Our target is a protein containing a carboxypeptidase regulatory-like domain. The site is an exposed strand edge, with neighboring strands and loops that mix hydrophobic side chains and arginines.

Target sequence: MSEAAGDRMLHQGQVLRDDGAPVPGALVAVVSGTAPTPEVGIRCDSEGRFRIALPPGRFRLTAHAPDGALGSTEIEAVGATAAAPVEIRIVLERSP

We start from this 91-residue minibinder: DLYYRLNGIEVEFEEEEEINEDEEYTAYIILVMKDSNGITYESLIRARTSRKDVYAIIEKNSDEFLENMDYMEEEYGTGPASLVIRFRRRQ

Co-folded model of the target and the binder:
């Protein structure tokens, strides 16, 4: 992981249900991407928020609610632009 | 000793039901790290093992756990880590 560590930016995110409610304690992970990331899952806070340090590239993130609901999104992580990164939203699919 | 290699990390066993020492289960070995904002970071290893043999799995993976602990402290400002071990009959 050391080769990309200096280029990483901290991206803010939130996990939401399909009705817009935040999902406390959701587990967020990177399942694929254009650069290596640590194999560490991120357990969201009480408002469904998380932070993730990513190098520039494209990444697929997943979120898994404590009740089993699942969602994913594909994002473009930015490098050293002056603008703040766009907030990441992961919307869970309705449980079967 | 595992404590010395992992800087005295606390190990916690979380069992849903009674576990036979010799029987194999799916073990979820979870390195847990927390930041000051209430966000928790988890590094997971799954293995088929018994309660008596799980420490060998942890020791075999200790270098990866140490690398993850160092990275997370540096990049996310996490505090001391702990290990949580859960045994399940199925995944």
């Amino acid at each position: 992981m050391s080769e990309a560590a200096g280029d990483r930016m901290l991206h803010q995110g939130q996990v939401l249900r399909d009705d817009g409610a935040p999902v406390p304690g959701a587990l967020v992970a990177v399942v694929s991407g254009t650069a290596p990331t640590p194999e560490v899952g991120i357990r969201c806070d009480s408002e469904g928020r998380f932070r993730i340090a990513l190098p520039p590239g494209r990444f697929r993130l997943t979120a898994h609610a404590p009740d089993g609901a699942l969602g994913s999104t594909e994002i473009e992580a930015v490098g050293a632009t002056a603008a703040a990164p766009v907030e990441i939203r992961i919307v869970l699919e309705r449980s079967p | 000793d595992l404590y010395y290699r992992l800087n005295g990390i606390e190990v916690e066993f979380e069992e849903e039901e009674e576990i036979n020492e010799d029987e194999e289960y799916t073990a979820y070995i979870i390195l847990v790290m927390k930041d000051s904002n209430g966000i928790t970071y988890e590094s997971l290893i799954r293995a088929r093992t018994s309660r008596k043999d799980v420490y060998a799995i942890i020791e075999k993976n200790s270098d990866e756990f140490l690398e993850n602990m160092d990275y997370m402290e540096e990049e996310y400002g996490t505090g001391p880590a702990s290990l949580v071990i859960r045994f399940r009959r199925r995944q």

All the structures and binding outcomes we will see come from computer prediction, not from experiment.

At the start, the binder's fourth strand pairs with target Gly41 and Arg43 through backbone hydrogen bonds. Its first helix brings Tyr71, Met72 and Tyr76 against the target beside that strand. Each mutant is compared with the working design, the best so far.

We begin with D35L+I39A, and predicted binding is much weaker. Binder Asp35 had a salt bridge to target Arg51, and binder Ile39 rested on target Phe50. The mutant has no reliable pose, and either the lost charge or the lost bulk could be responsible.

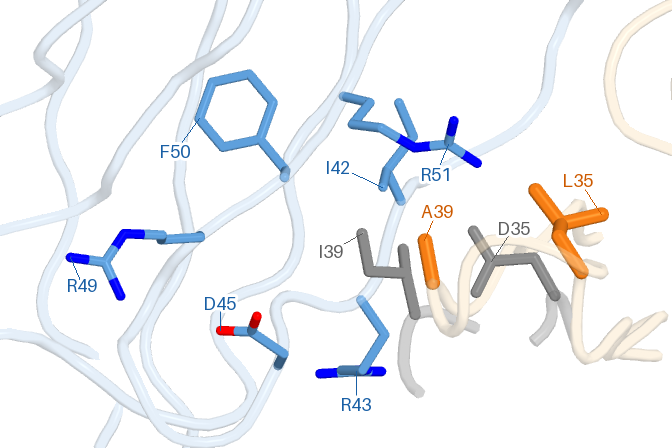
D35L+I39A overlaid on the earlier pose near target Phe50 and Arg51, with old side chains gray, new ones orange and target residues blue. Throughout, dashed lines are the polar contacts of just the one model drawn; the description keeps to bonds found in a majority of the models.

Y41M+E75I also underperforms badly in silico. Binder Tyr41 lay against target Ile42, while Glu75, on the binder's helix, only grazed the target. No dependable complex emerges, and we cannot separate the two mutations.

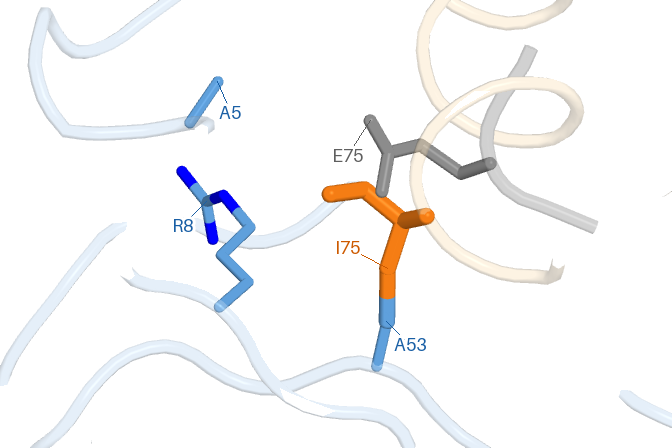
E75I near target Ala5, Arg8 and Ala53.

With E42L, predicted binding is improved. This binder strand position keeps its backbone hydrogen bond to target Gly41 but gives up a salt bridge to target Arg43. Perhaps a nonpolar side chain better suits the nearby target Leu27, though no new contact confirms that. Leu42 joins the working design.

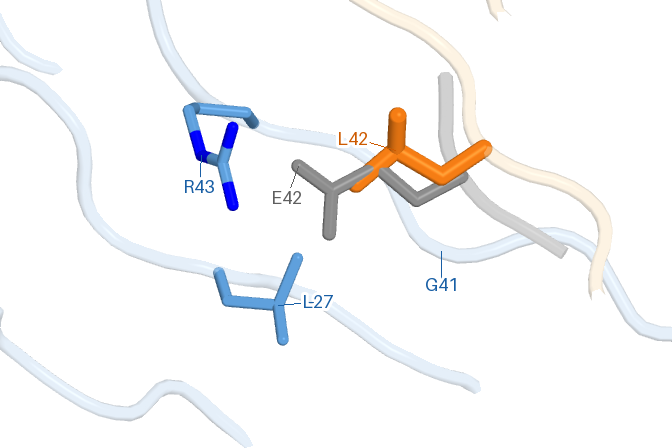
E42L with target Leu27, Gly41 and Arg43.

D35Y+E75I is predicted to be severely damaging, and the pose becomes uncertain. Tyrosine cannot replace binder Asp35's charge pairing with target Arg51. That is a plausible cause, but the helix mutation comes with it.

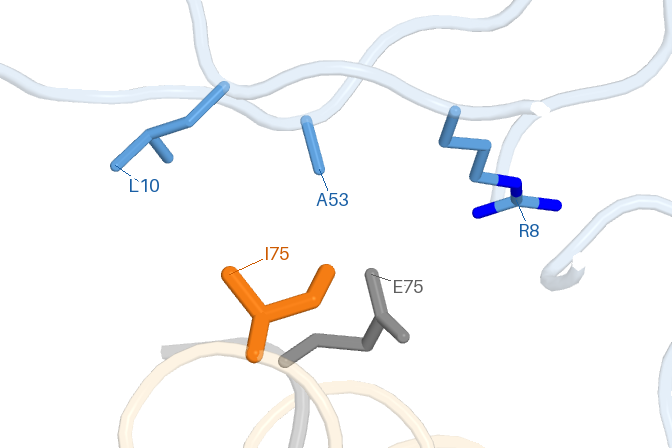
E75I beside target Arg8, Leu10 and Ala53.

Next, Y41F is predicted to diminish binding sharply. Like the tyrosine, the binder's phenylalanine lies against target Val40 and Ile42. Only the hydroxyl is gone, so we infer that it matters, although the contacts do not show why.

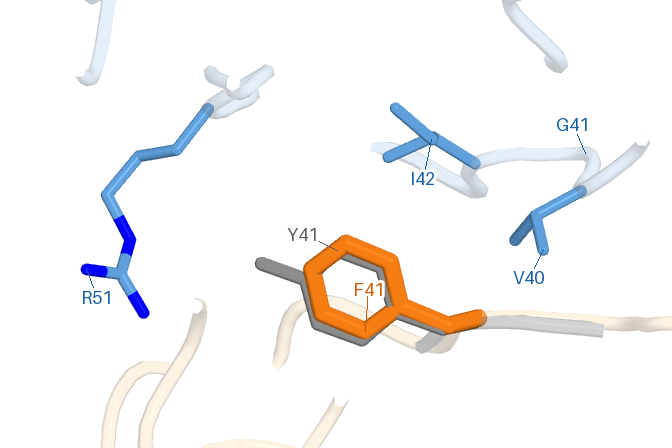
Y41F with target Val40, Gly41, Ile42 and Arg51.

For I39L+T40A, predicted binding is greatly reduced. Binder residue 39 shifts from target Phe50 to target Asp45, a poorer partner for a hydrocarbon. Binder Ala40 keeps the backbone bond to target Arg43. Elsewhere, binder Leu42 reaches target Leu27, but binder Glu64 approaches the like-charged target Glu39. Both mutations remove beta-branched residues, which favor strands, so either may contribute.

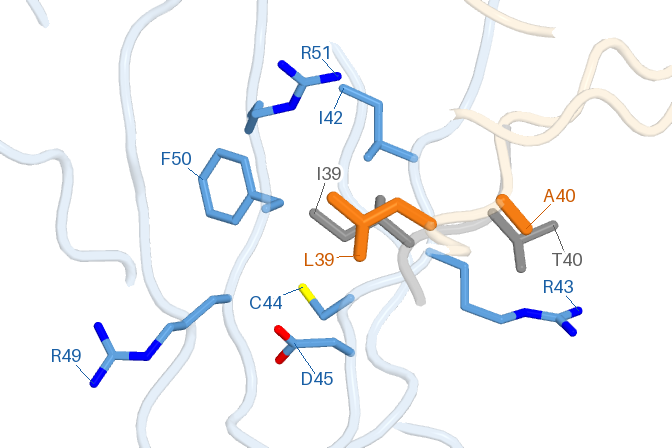
I39L+T40A near target Arg43, Asp45 and Phe50.

N37R leaves predicted binding essentially unchanged. The binder's loop asparagine only brushed target Asp45 and Arg51, whereas the arginine lies against target Arg51. Added contact may offset the repulsion between positive charges. We keep Asn37.

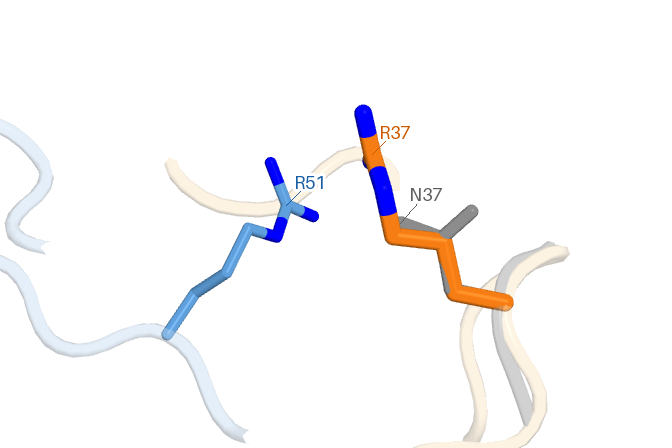
N37R next to target Arg51.

With L42P, predicted binding is far weaker, and the binder cannot be placed reliably. Proline lacks an amide hydrogen and fits poorly in strands, so it probably disrupts the backbone pairing with target Gly41.

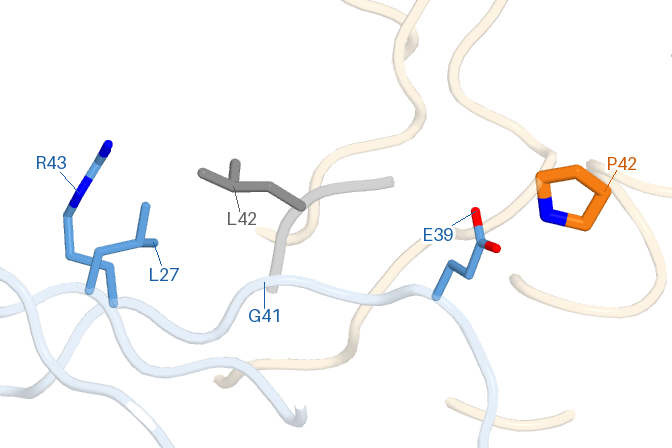
L42P overlaid on the earlier pose, near target Leu27, Gly41 and Arg43.

L42I is predicted to be tolerated, with no clear gain. The backbone bond to target Gly41 survives, consistent with either branched hydrophobic residue suiting this spot. Leucine stays.

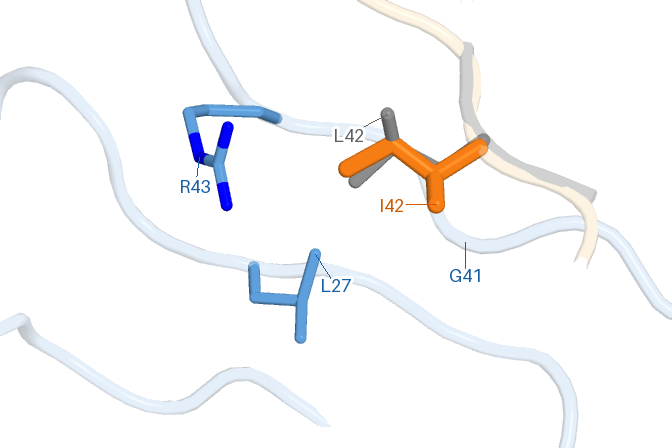
L42I with target Leu27, Gly41 and Arg43.

I39E+Y71F underperforms by a wide margin in silico and gives no trustworthy pose. It puts a charge where binder Ile39 met target Phe50, and strips the hydroxyl from binder Tyr71, which sat against target Pro38. Either could be costly.

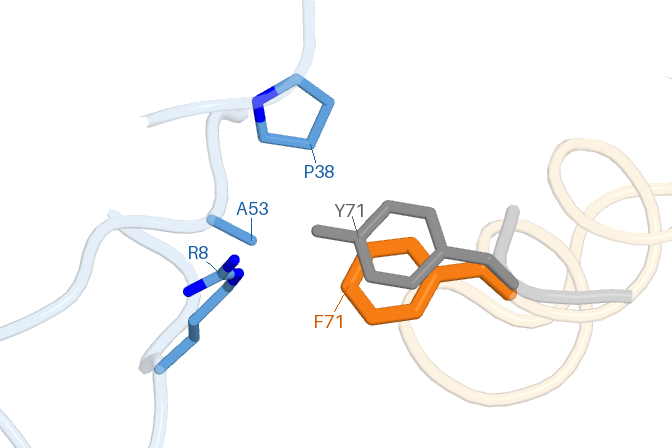
Y71F overlaid on the earlier pose, near target Arg8, Pro38 and Ala53.

Y41F+L42A is predicted to diminish binding heavily. Before, these binder positions covered target Val40 and Ile42 and bonded to target Gly41; now no pose is convincing. Y41F was already harmful alone, so we learn little about the alanine.

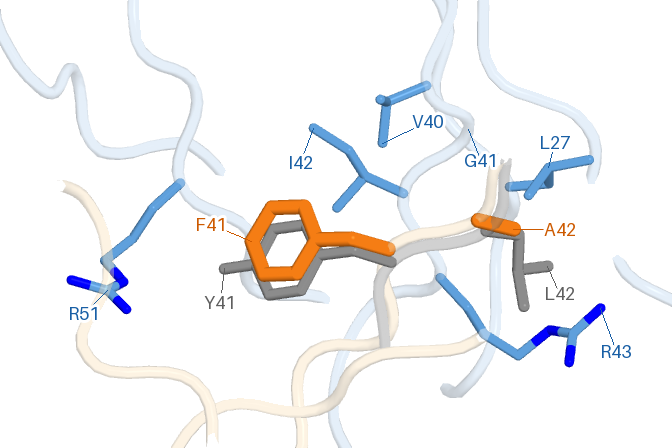
Y41F+L42A overlaid on the earlier pose, near target Leu27, Val40, Gly41 and Ile42.

For Y41L, predicted binding is much reduced. The leucine still touches target Val40 and Ile42, and binder Asn68 and Tyr71 now reach that valine too. However, binder Tyr76 loses a backbone hydrogen bond to target Arg51, and binder Glu64 nears target Glu39. As with phenylalanine, hydrophobic contact alone seems insufficient at binder position 41.

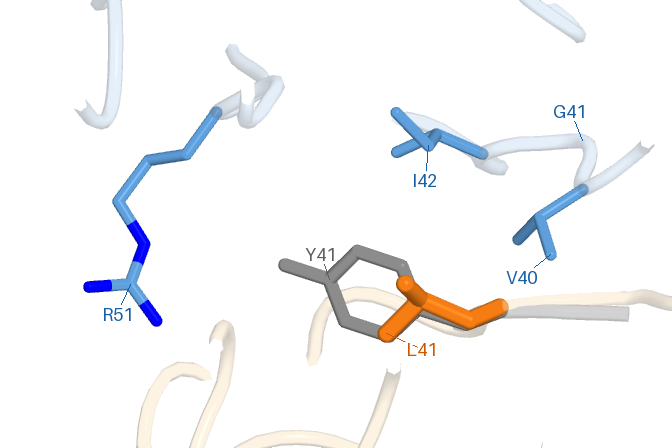
Y41L with target Val40, Gly41, Ile42 and Arg51.

Y76E is predicted to be highly damaging, leaving no credible complex. On the binder's helix, Tyr76 covered target Leu10, Ile52 and Ala53 and hydrogen-bonded to the backbone of target Arg51 and Ala53. A charged glutamate is presumably a poor substitute on this hydrophobic patch.

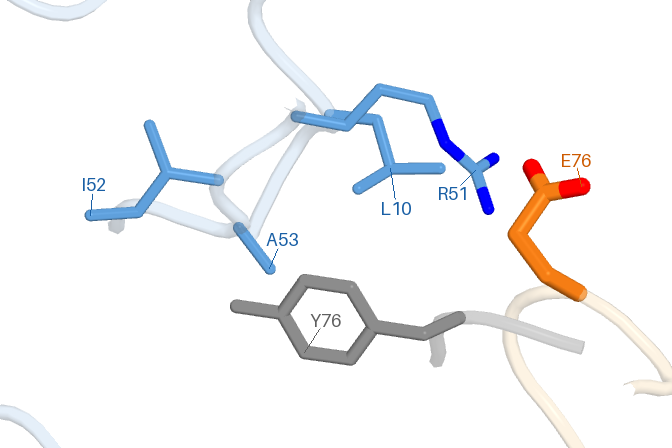
Y76E overlaid on the earlier pose, near target Leu10, Arg51, Ile52 and Ala53.

N37D+S43H outperforms the working design in silico. Binder Asp37 turns a glancing contact into a salt bridge with target Arg51. Where the serine only skimmed target Glu39, binder His43 leans on it and hydrogen-bonds to its backbone. Binder Ile39 also gains contact with target Arg51, and binder Tyr71 with target Val40, though binder Tyr76 loses its backbone bond to that arginine. Either mutation could supply the benefit, and we carry both forward.

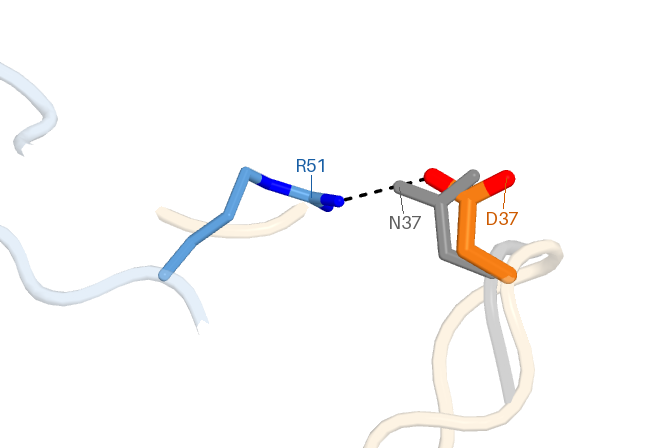
N37D next to target Arg51.

With R51L+F87L, predicted binding is weaker. Neither the binder's own Arg51, in its helix, nor its Phe87, in the fifth strand, steadily touches the target, and nor do the leucines. Yet binder Tyr71 loses target Arg8 and Val40, and binder Glu75 loses target Ala53. This suggests an indirect effect on how the helix sits.

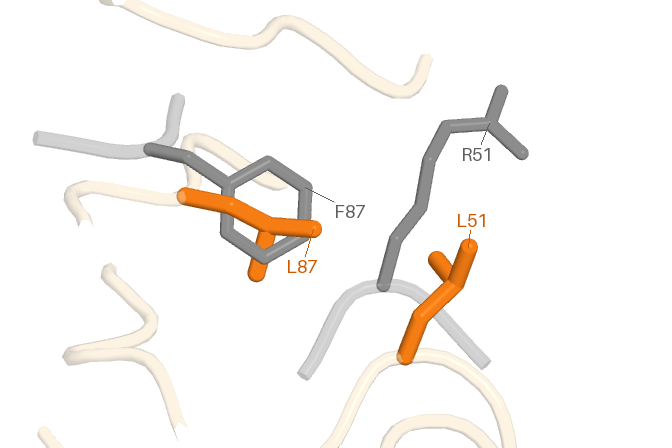
R51L+F87L, with no target residue close enough to draw.

H43S+F87L likewise reduces predicted binding. Back as serine, binder residue 43 loses its hydrogen bond and barely reaches target Glu39. The same helix contacts vanish as in the previous mutant, which casts suspicion on the shared F87L, so we cannot assign the loss to the histidine's removal alone.

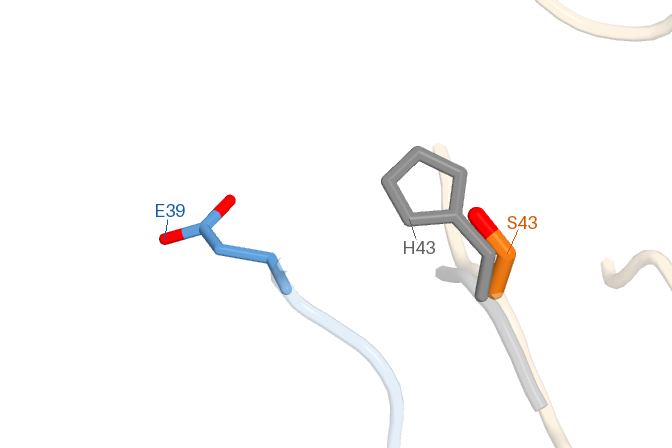
H43S beside target Glu39.

L42E is predicted to diminish binding greatly. The bond to target Gly41 remains and the salt bridge to target Arg43 returns, but binder Ile39, Tyr71 and Glu75 lose contact with target Arg51, Val40 and Ala53, respectively. Again the salt bridge appears to be worth less than a hydrophobic side chain here.

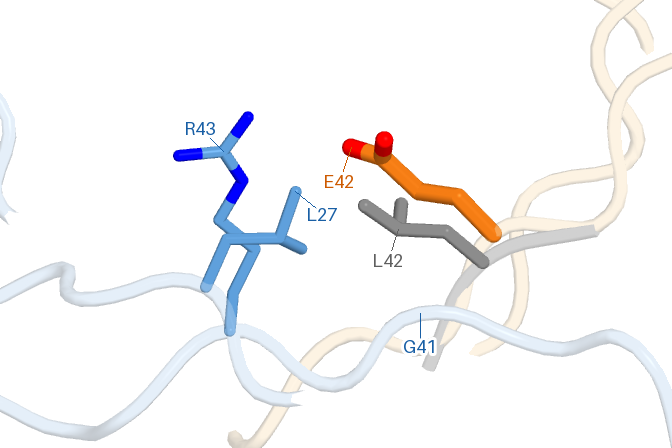
L42E with target Leu27, Gly41 and Arg43.

L42E+E75I underperforms in silico, though less severely than L42E alone. The salt bridge again forms, and binder Ile39 and Tyr71 lose the same contacts. Binder Ile75 only grazes target Leu10 and Ala53, whereas Glu75 rested on the alanine. Isoleucine may soften the loss in this background, but the contacts do not explain how.

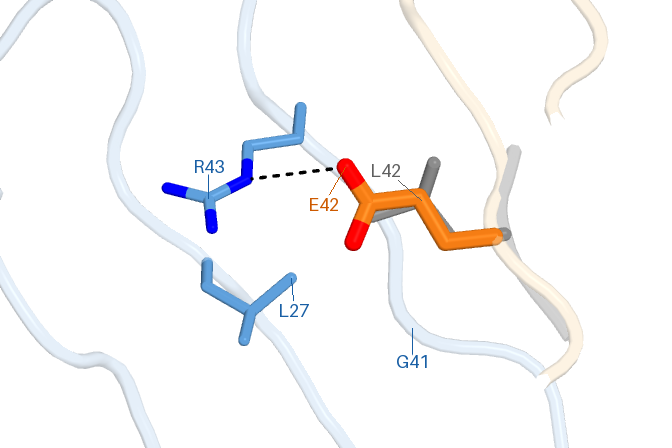
L42E, from L42E+E75I, near target Leu27, Gly41 and Arg43.

Our best design overall therefore carries N37D+E42L+S43H. Its modelled interface is confident, and its predicted binding is much stronger than the starting design's.

Final sequence: DLYYRLNGIEVEFEEEEEINEDEEYTAYIILVMKDSDGITYLHLIRARTSRKDVYAIIEKNSDEFLENMDYMEEEYGTGPASLVIRFRRRQ

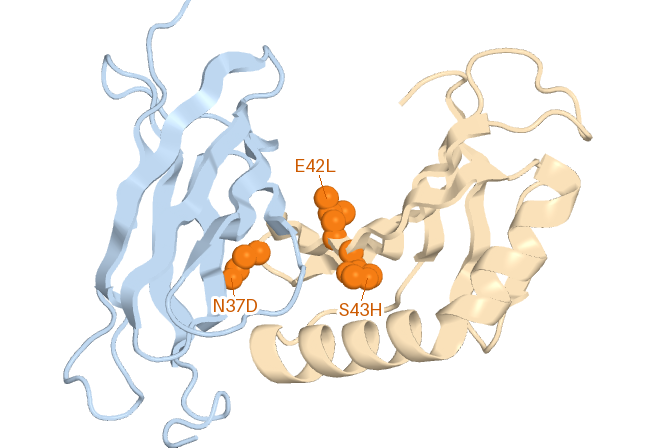
The final complex, with the target pale blue, the binder pale orange and side chains that differ from the start as orange spheres.

So what does this target want? The predictions favor a binder strand that pairs through positions 40 and 42 with target Arg43 and Gly41. Binder position 42 does best with leucine or isoleucine, and position 41 with tyrosine, over target Val40 and Ile42. On the helix, they favor keeping binder Tyr76 on the patch formed by target Leu10, Ile52 and Ala53, with binder Tyr71 and Met72 against target Val40.

With less certainty, because these residues changed in pairs, they favor binder aspartates at 35 and 37 facing target Arg51, isoleucine at 39 on target Phe50, and histidine at 43 beside target Glu39.

They argue against proline or glutamate at binder position 42, phenylalanine or leucine at 41, and glutamate at 76. They also suggest caution with binder residues such as Phe87, which make no steady contact with the target but may support those that do.